Scientist: The target is the HTH-type transcriptional regulator GltR from Rhodobacterales, possibly just one domain of it.

Target sequence: MDISLIKTFIEVARTGSFVAASSRLFVTQSAVSLRIQRLEDSLGHPLFIRSKAGAVLTPEGTQFERYALSLLKIWEEARQQISIPEGYTRAFYVGAEYSLWPLLGFAGWTPYRGPCPN

Starting nanobody, numbered sequentially along the chain: QVQLQESGGGLVQAGGSLRLSCAASGSTSNIIIMGWYRQAPGKQRELVAHSHRTGITKYADSVKGRFTISRDNAKNTVYLQMNSLKPEDTAVYYCNAAKLRSARWADDYWGQGTQVTVSS

Colleague: The structures and effects we discuss are all computed predictions for the binding interface, not measurements.

Scientist: What happens with I32F in the binder's CDR1 and W105Q in CDR3?

Colleague: Predicted affinity decreases. In the starting design, Ile32 rests against the target's Ile49, and Trp105 against its Arg50. Phenylalanine adds bulk while glutamine gives up a broad aromatic face, but the candidate's placement is too uncertain to say which matters.

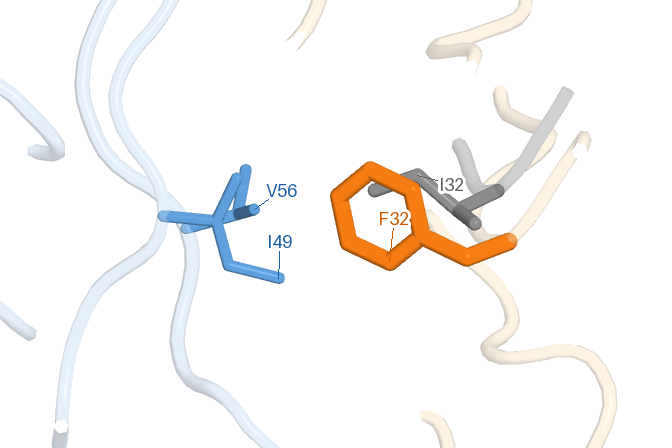
I32F near the target's Ile49 and Val56, with the old side chain gray, the new one orange and target residues blue. The close-ups each come from a single predicted structure, whose polar contacts are dashed; the text follows the consensus of the predictions, so the two can differ.

Scientist: And I32P with D108P, in CDR3?

Colleague: Predicted affinity decreases sharply. Asp108 normally hydrogen-bonds to a target loop, at Ser51 and the backbone of Lys52 and Ala53. Proline's side chain cannot make those bonds, and both prolines restrict the binder's backbone. Either could hurt, though no reliable binding pose emerges.

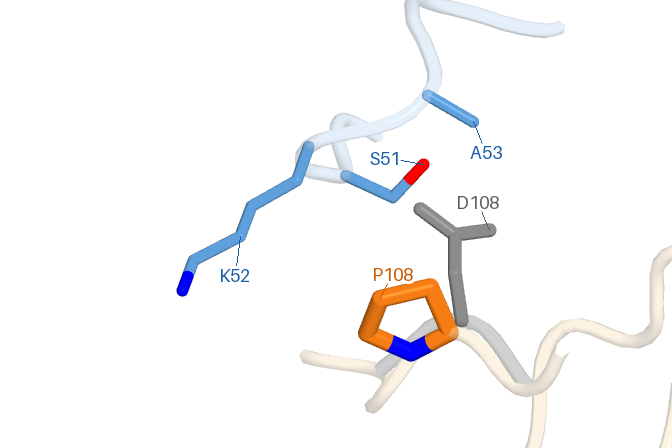
D108P laid onto the earlier design's pose, beside the target's Ser51, Lys52 and Ala53.

Scientist: Suppose the pair is I32L and W105R?

Colleague: That decreases predicted affinity. Leucine reshapes the side chain facing the target's Ile49, and arginine puts a positive charge where tryptophan lay against the target's Arg50. Repulsion is plausible, but the pose is uncertain. We stay with the starting design.

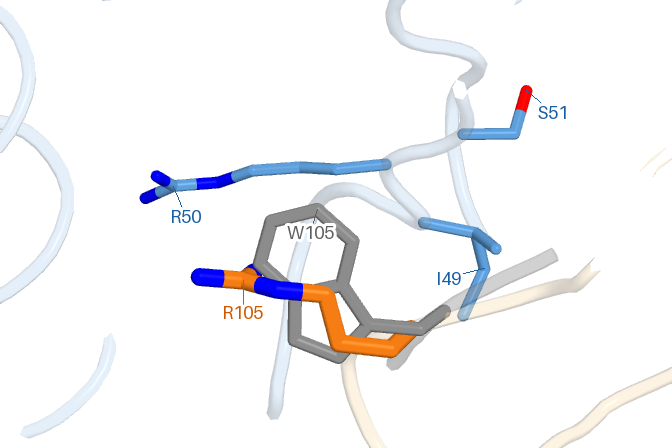
W105R with the target's Ile49, Arg50 and Ser51.

Scientist: How about A98L and A103P, both in CDR3?

Colleague: Predicted affinity increases, and this becomes the working design. Ala98 has no consistent contact, whereas the longer leucine reaches Val56 on a target strand, a natural hydrophobic partner. Ala103 grazes the target's Ile49, and Pro103 grazes both Ile49 and Pro46. Added packing, a stiffer loop or both may explain the gain.

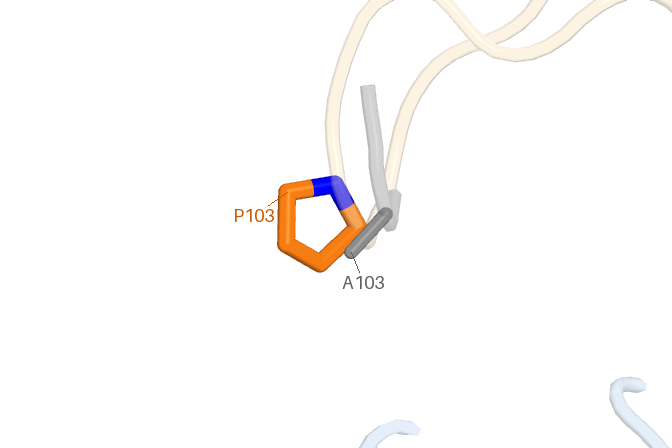
A103P, with no target residue close enough to be drawn.

Scientist: On that background, what do I33V in CDR1 and K58R in CDR2 do?

Colleague: They increase predicted affinity, so both join the working design. Lys58 only brushes the target's Ala13, Leu57 and Glu65. Arginine, with its broad charged tip, forms a salt bridge with Glu65 and a hydrogen bond to the Ala13 backbone, both in helices. Valine loosens Ile33's packing against the target's Val56, leaving light contact there and with Ile49. Arginine looks the likelier contributor, though neither mutation is seen alone.

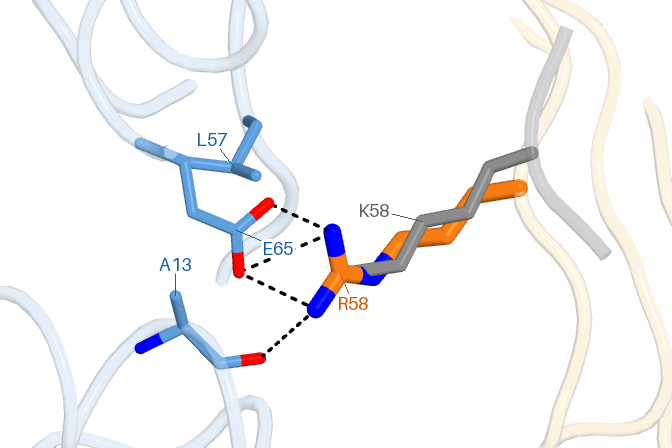
K58R with the target's Ala13, Leu57 and Glu65.

Scientist: What about R104F and D108N in CDR3?

Colleague: The decrease in predicted affinity is large. In the working design, Arg104 forms a salt bridge with the target's Glu40, leans on Pro46 and shares a backbone hydrogen bond with Arg50, whose like charge is nearby. Phenylalanine removes its charge, and asparagine neutralizes Asp108, possibly weakening the bonds to the target loop. The new contacts can't be determined reliably.

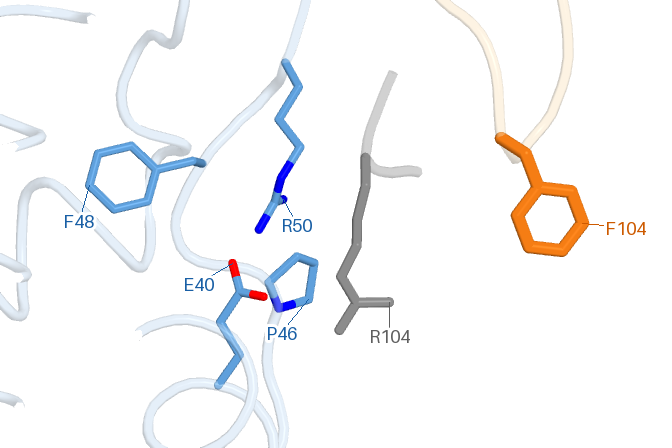
R104F laid onto the earlier design's pose, near the target's Glu40, Pro46, Phe48 and Arg50.

Scientist: L98I and L100F keep two CDR3 positions hydrophobic. How do they fare?

Colleague: Predicted affinity decreases steeply. The binder's Leu98 and Leu100 sit against the target's Val56 and Ile49, respectively. Isoleucine branches closer to the backbone and phenylalanine is bigger, so shape may matter as well as hydrophobicity. Without a dependable pose, that remains a guess.

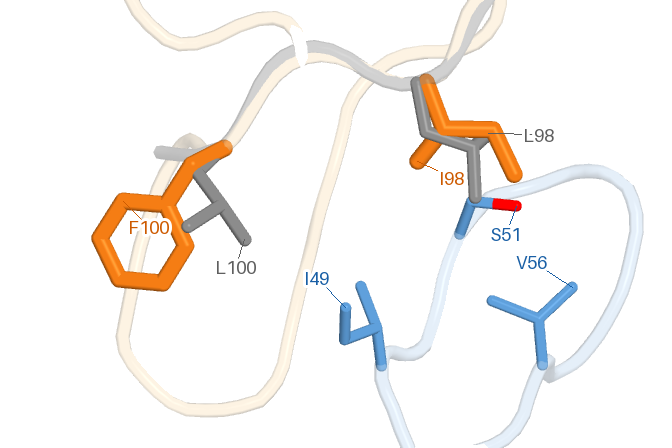
L98I and L100F laid onto the earlier design's pose, with the target's Ile49, Ser51 and Val56.

Scientist: And L98F together with D108G?

Colleague: Again predicted affinity decreases greatly. Phe98 keeps the contact with the target's Val56 and adds Ser51 and Ala55. The binder's Val33 also settles against Val56, and its Arg58 against the target's Ala13 and Leu57. But Gly108 only skims Ser51 and Ala53, and the aspartate's hydrogen bonds are gone. The extra packing apparently cannot replace them.

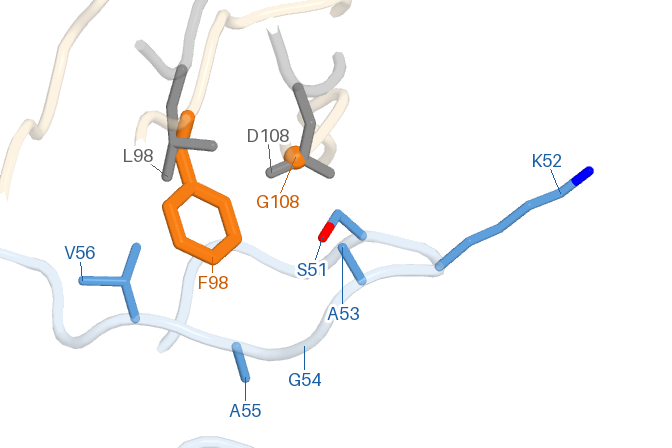
L98F and D108G beside the target's stretch from Ser51 to Val56.

Scientist: What if R58Y accompanies L98I?

Colleague: That pair brings a large decrease in predicted affinity. Tyrosine cannot reproduce Arg58's salt bridge to the target's Glu65, and isoleucine changes the shape offered to its Val56. The binder's position is unresolved, so the cause is too.

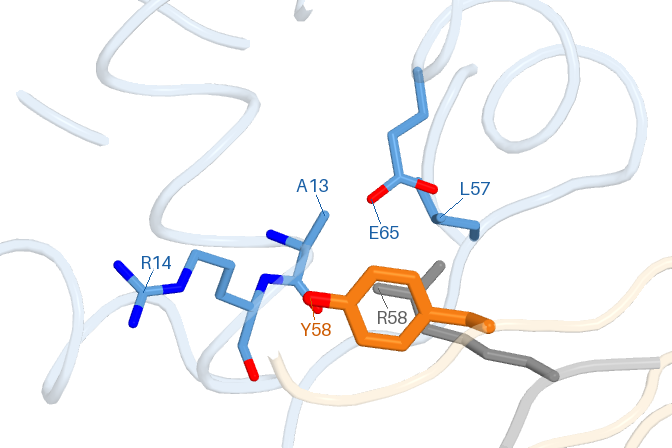
R58Y near the target's Ala13, Arg14, Leu57 and Glu65.

Scientist: Take R58Q with R104K, then.

Colleague: Predicted affinity decreases. Lys104 preserves the arginine's interactions with the target's Glu40, Pro46 and Arg50. Neutral Gln58, however, loses the Glu65 salt bridge and the Ala13 hydrogen bond, and merely brushes the target's Leu57. That points toward position 58 as the source of the loss.

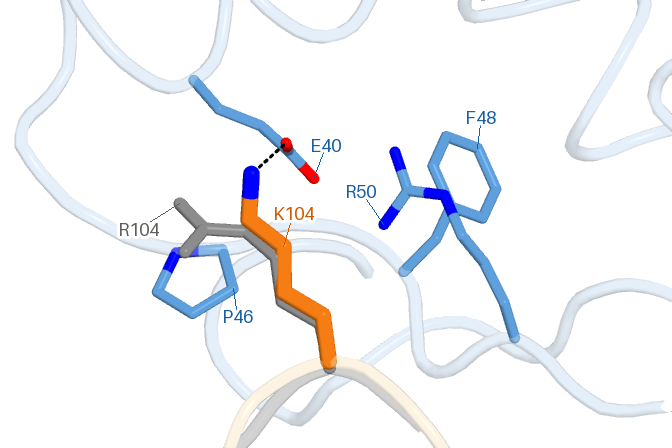
R104K with the target's Glu40, Pro46, Phe48 and Arg50.

Scientist: Where do L98R and L100I leave us?

Colleague: With a decrease in predicted affinity. Arg98 lies against the target's Ala53 instead of Val56, and Ile100 keeps only a faint hold on Ile49. The binder's Val33 gains packing with Val56, but its His52 and Ile56 in CDR2 lose theirs with the target's Pro59. The hydrophobic fit seems to loosen beyond the mutated sites.

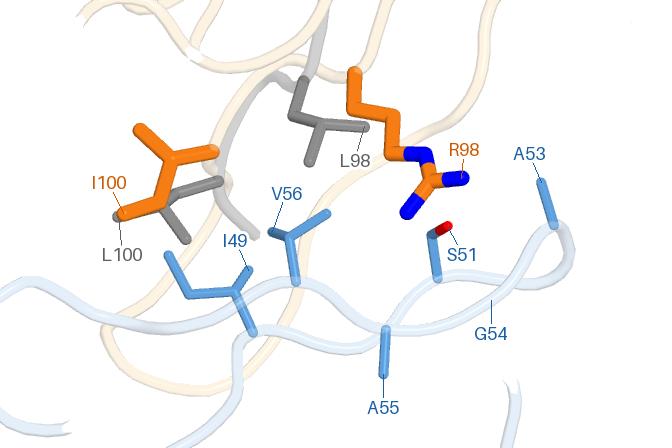
L98R and L100I with the target's Ile49, Ser51, Ala53 and Val56 among the residues drawn.

Scientist: What is the result of L100F with A106D, also in CDR3?

Colleague: Predicted affinity decreases substantially. Ala106 pairs its backbone with that of the target's Arg50, an interaction that needs no charged side chain. Aspartate might disturb that close approach, or phenylalanine might crowd the target's Ile49. No trustworthy pose is available to decide.

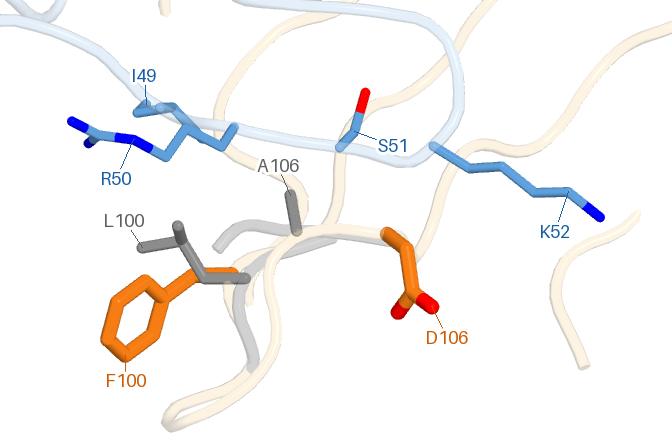
A106D and L100F laid onto the earlier design's pose, with the target's Ile49, Arg50, Ser51 and Lys52.

Scientist: And L100G plus D108N?

Colleague: A large decrease in predicted affinity follows. Glycine removes the side chain that covers the target's Ile49, and asparagine swaps one of Asp108's hydrogen-bond acceptors for a donor, probably a poorer match for the target loop's backbone NH groups. Here too the binding geometry is uncertain.

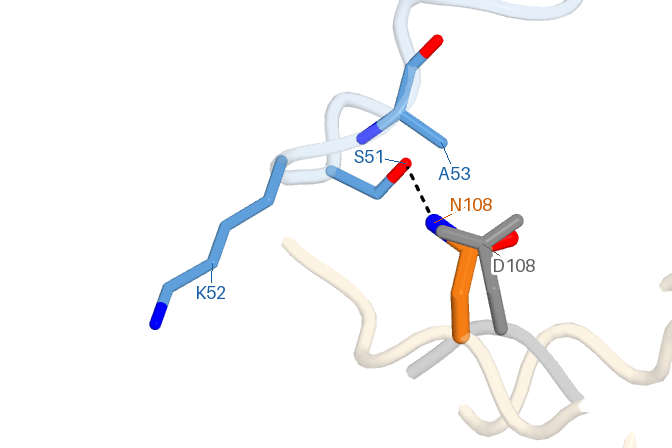
D108N beside the target's Ser51, Lys52 and Ala53.

Scientist: How does I32L do alongside R104N?

Colleague: Predicted affinity decreases markedly. Leu32 still lies against the target's Ile49, and the binder's Arg58 gains packing with the target's Leu57. Asn104 retains the backbone bond to Arg50 but loses the Glu40 salt bridge and the Pro46 contact. Those losses alone need not explain a drop this large.

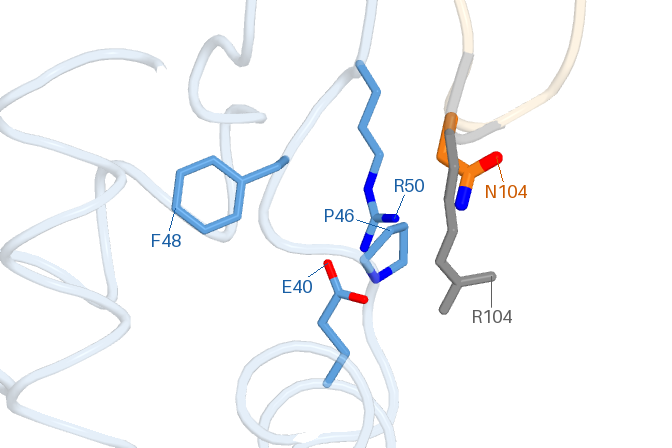
R104N with the target's Glu40, Pro46, Phe48 and Arg50.

Scientist: What about R58H and L98S?

Colleague: They decrease predicted affinity by a wide margin. His58, shorter and mostly neutral, makes only glancing contact with the target's Ala13 and Glu65. Small, polar Ser98 lets go of its Val56. Both the salt bridge and the hydrophobic contact disappear, and either loss could contribute.

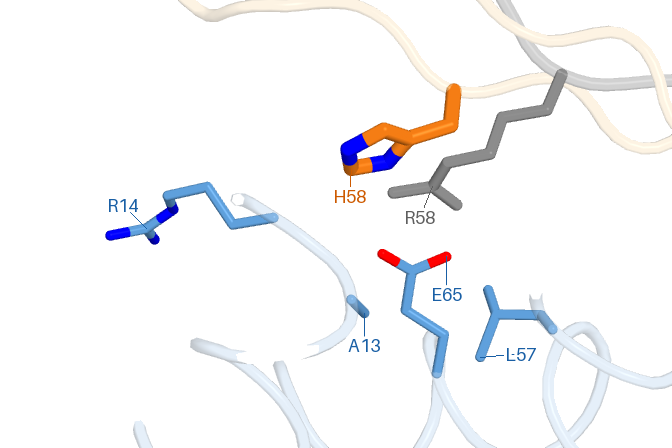
R58H near the target's Ala13, Arg14, Leu57 and Glu65.

Scientist: Now consider I32L with T54G in CDR2.

Colleague: Predicted affinity decreases. Leu32 maintains packing with the target's Ile49, while glycine drops Thr54's light touch on its Pro59. The binder's His52 even gains a hydrogen bond to the target's Leu57 backbone and contact with Thr58. These contacts don't explain the decline.

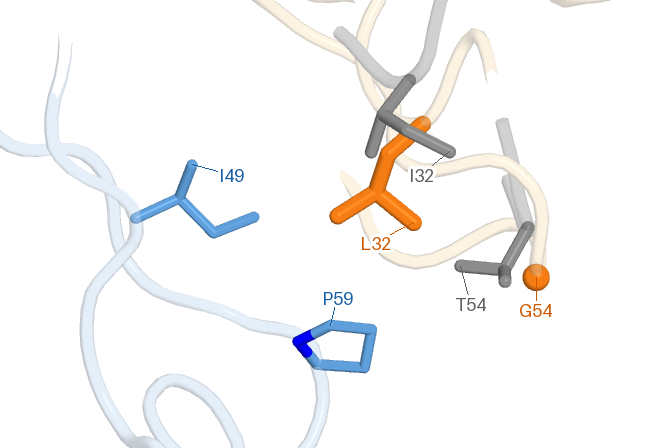
I32L and T54G with the target's Ile49 and Pro59.

Scientist: And I32V with R104S?

Colleague: Predicted affinity increases, and we keep both. Val32 touches the target's Ile49 more lightly than isoleucine does. Ser104 gives up the Glu40 salt bridge and Pro46 packing, retains the backbone bond to Arg50 and removes the like charge beside it. Relief of repulsion is tempting as a reason, but asparagine offers that too, and its candidate fares far worse. Serine's small size or the different residue at 32 may matter; the contacts don't settle it.

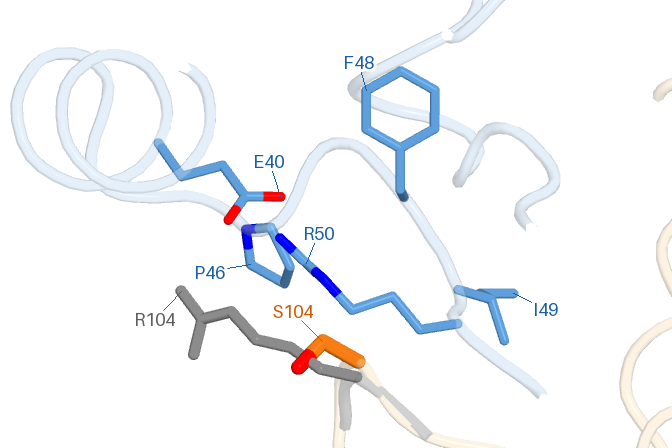
R104S with the target's Glu40, Pro46, Phe48, Ile49 and Arg50.

Scientist: Which design is best overall?

Colleague: That one, carrying I32V, I33V, K58R, A98L, A103P and R104S. Its predicted affinity is far above the starting design's, and its modelled interface is moderately confident.

Final sequence: QVQLQESGGGLVQAGGSLRLSCAASGSTSNIVVMGWYRQAPGKQRELVAHSHRTGITRYADSVKGRFTISRDNAKNTVYLQMNSLKPEDTAVYYCNALKLRSPSWADDYWGQGTQVTVSS

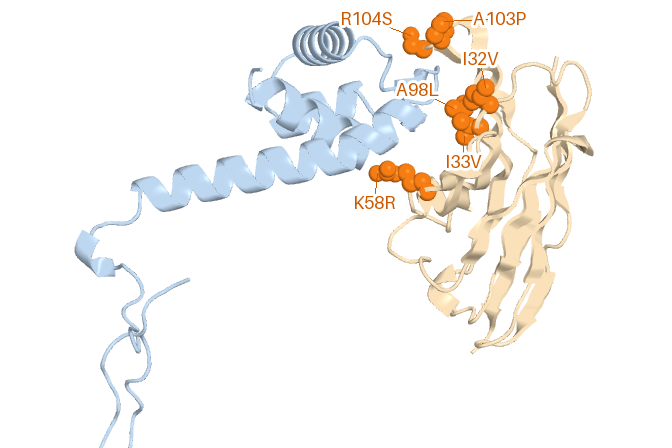
The final complex, with the target pale blue, the binder pale orange and side chains that differ from the start shown as orange spheres.

Scientist: So what does this target want from a binder?

Colleague: The predictions favor hydrophobic cover for its strands: the binder's Leu98 and His50 against Val56, and Leu100 against Ile49. In CDR2, His52 and Ile56 meet the target's Pro59, with Ile56 also reaching Thr62, and the long, positive Arg58 pairs with Glu65. In CDR3, the backbones of residues 104 and 106 bond to the target's Arg50 while Trp105 lies against it, and Asp108 supplies a carboxylate for the loop from Ser51 to Ala53. Valines suffice at binder positions 32 and 33, and with Val32 a small serine suits 104, so the Glu40 salt bridge is dispensable.

Every mutation comes paired, so individual effects remain inferences. Still, the predictions argue against larger or leucine-shaped side chains at 32, charge at 106, reshaping the leucines at 98 and 100, losing the aromatic ring at 105, or removing the charge at 58 or 108.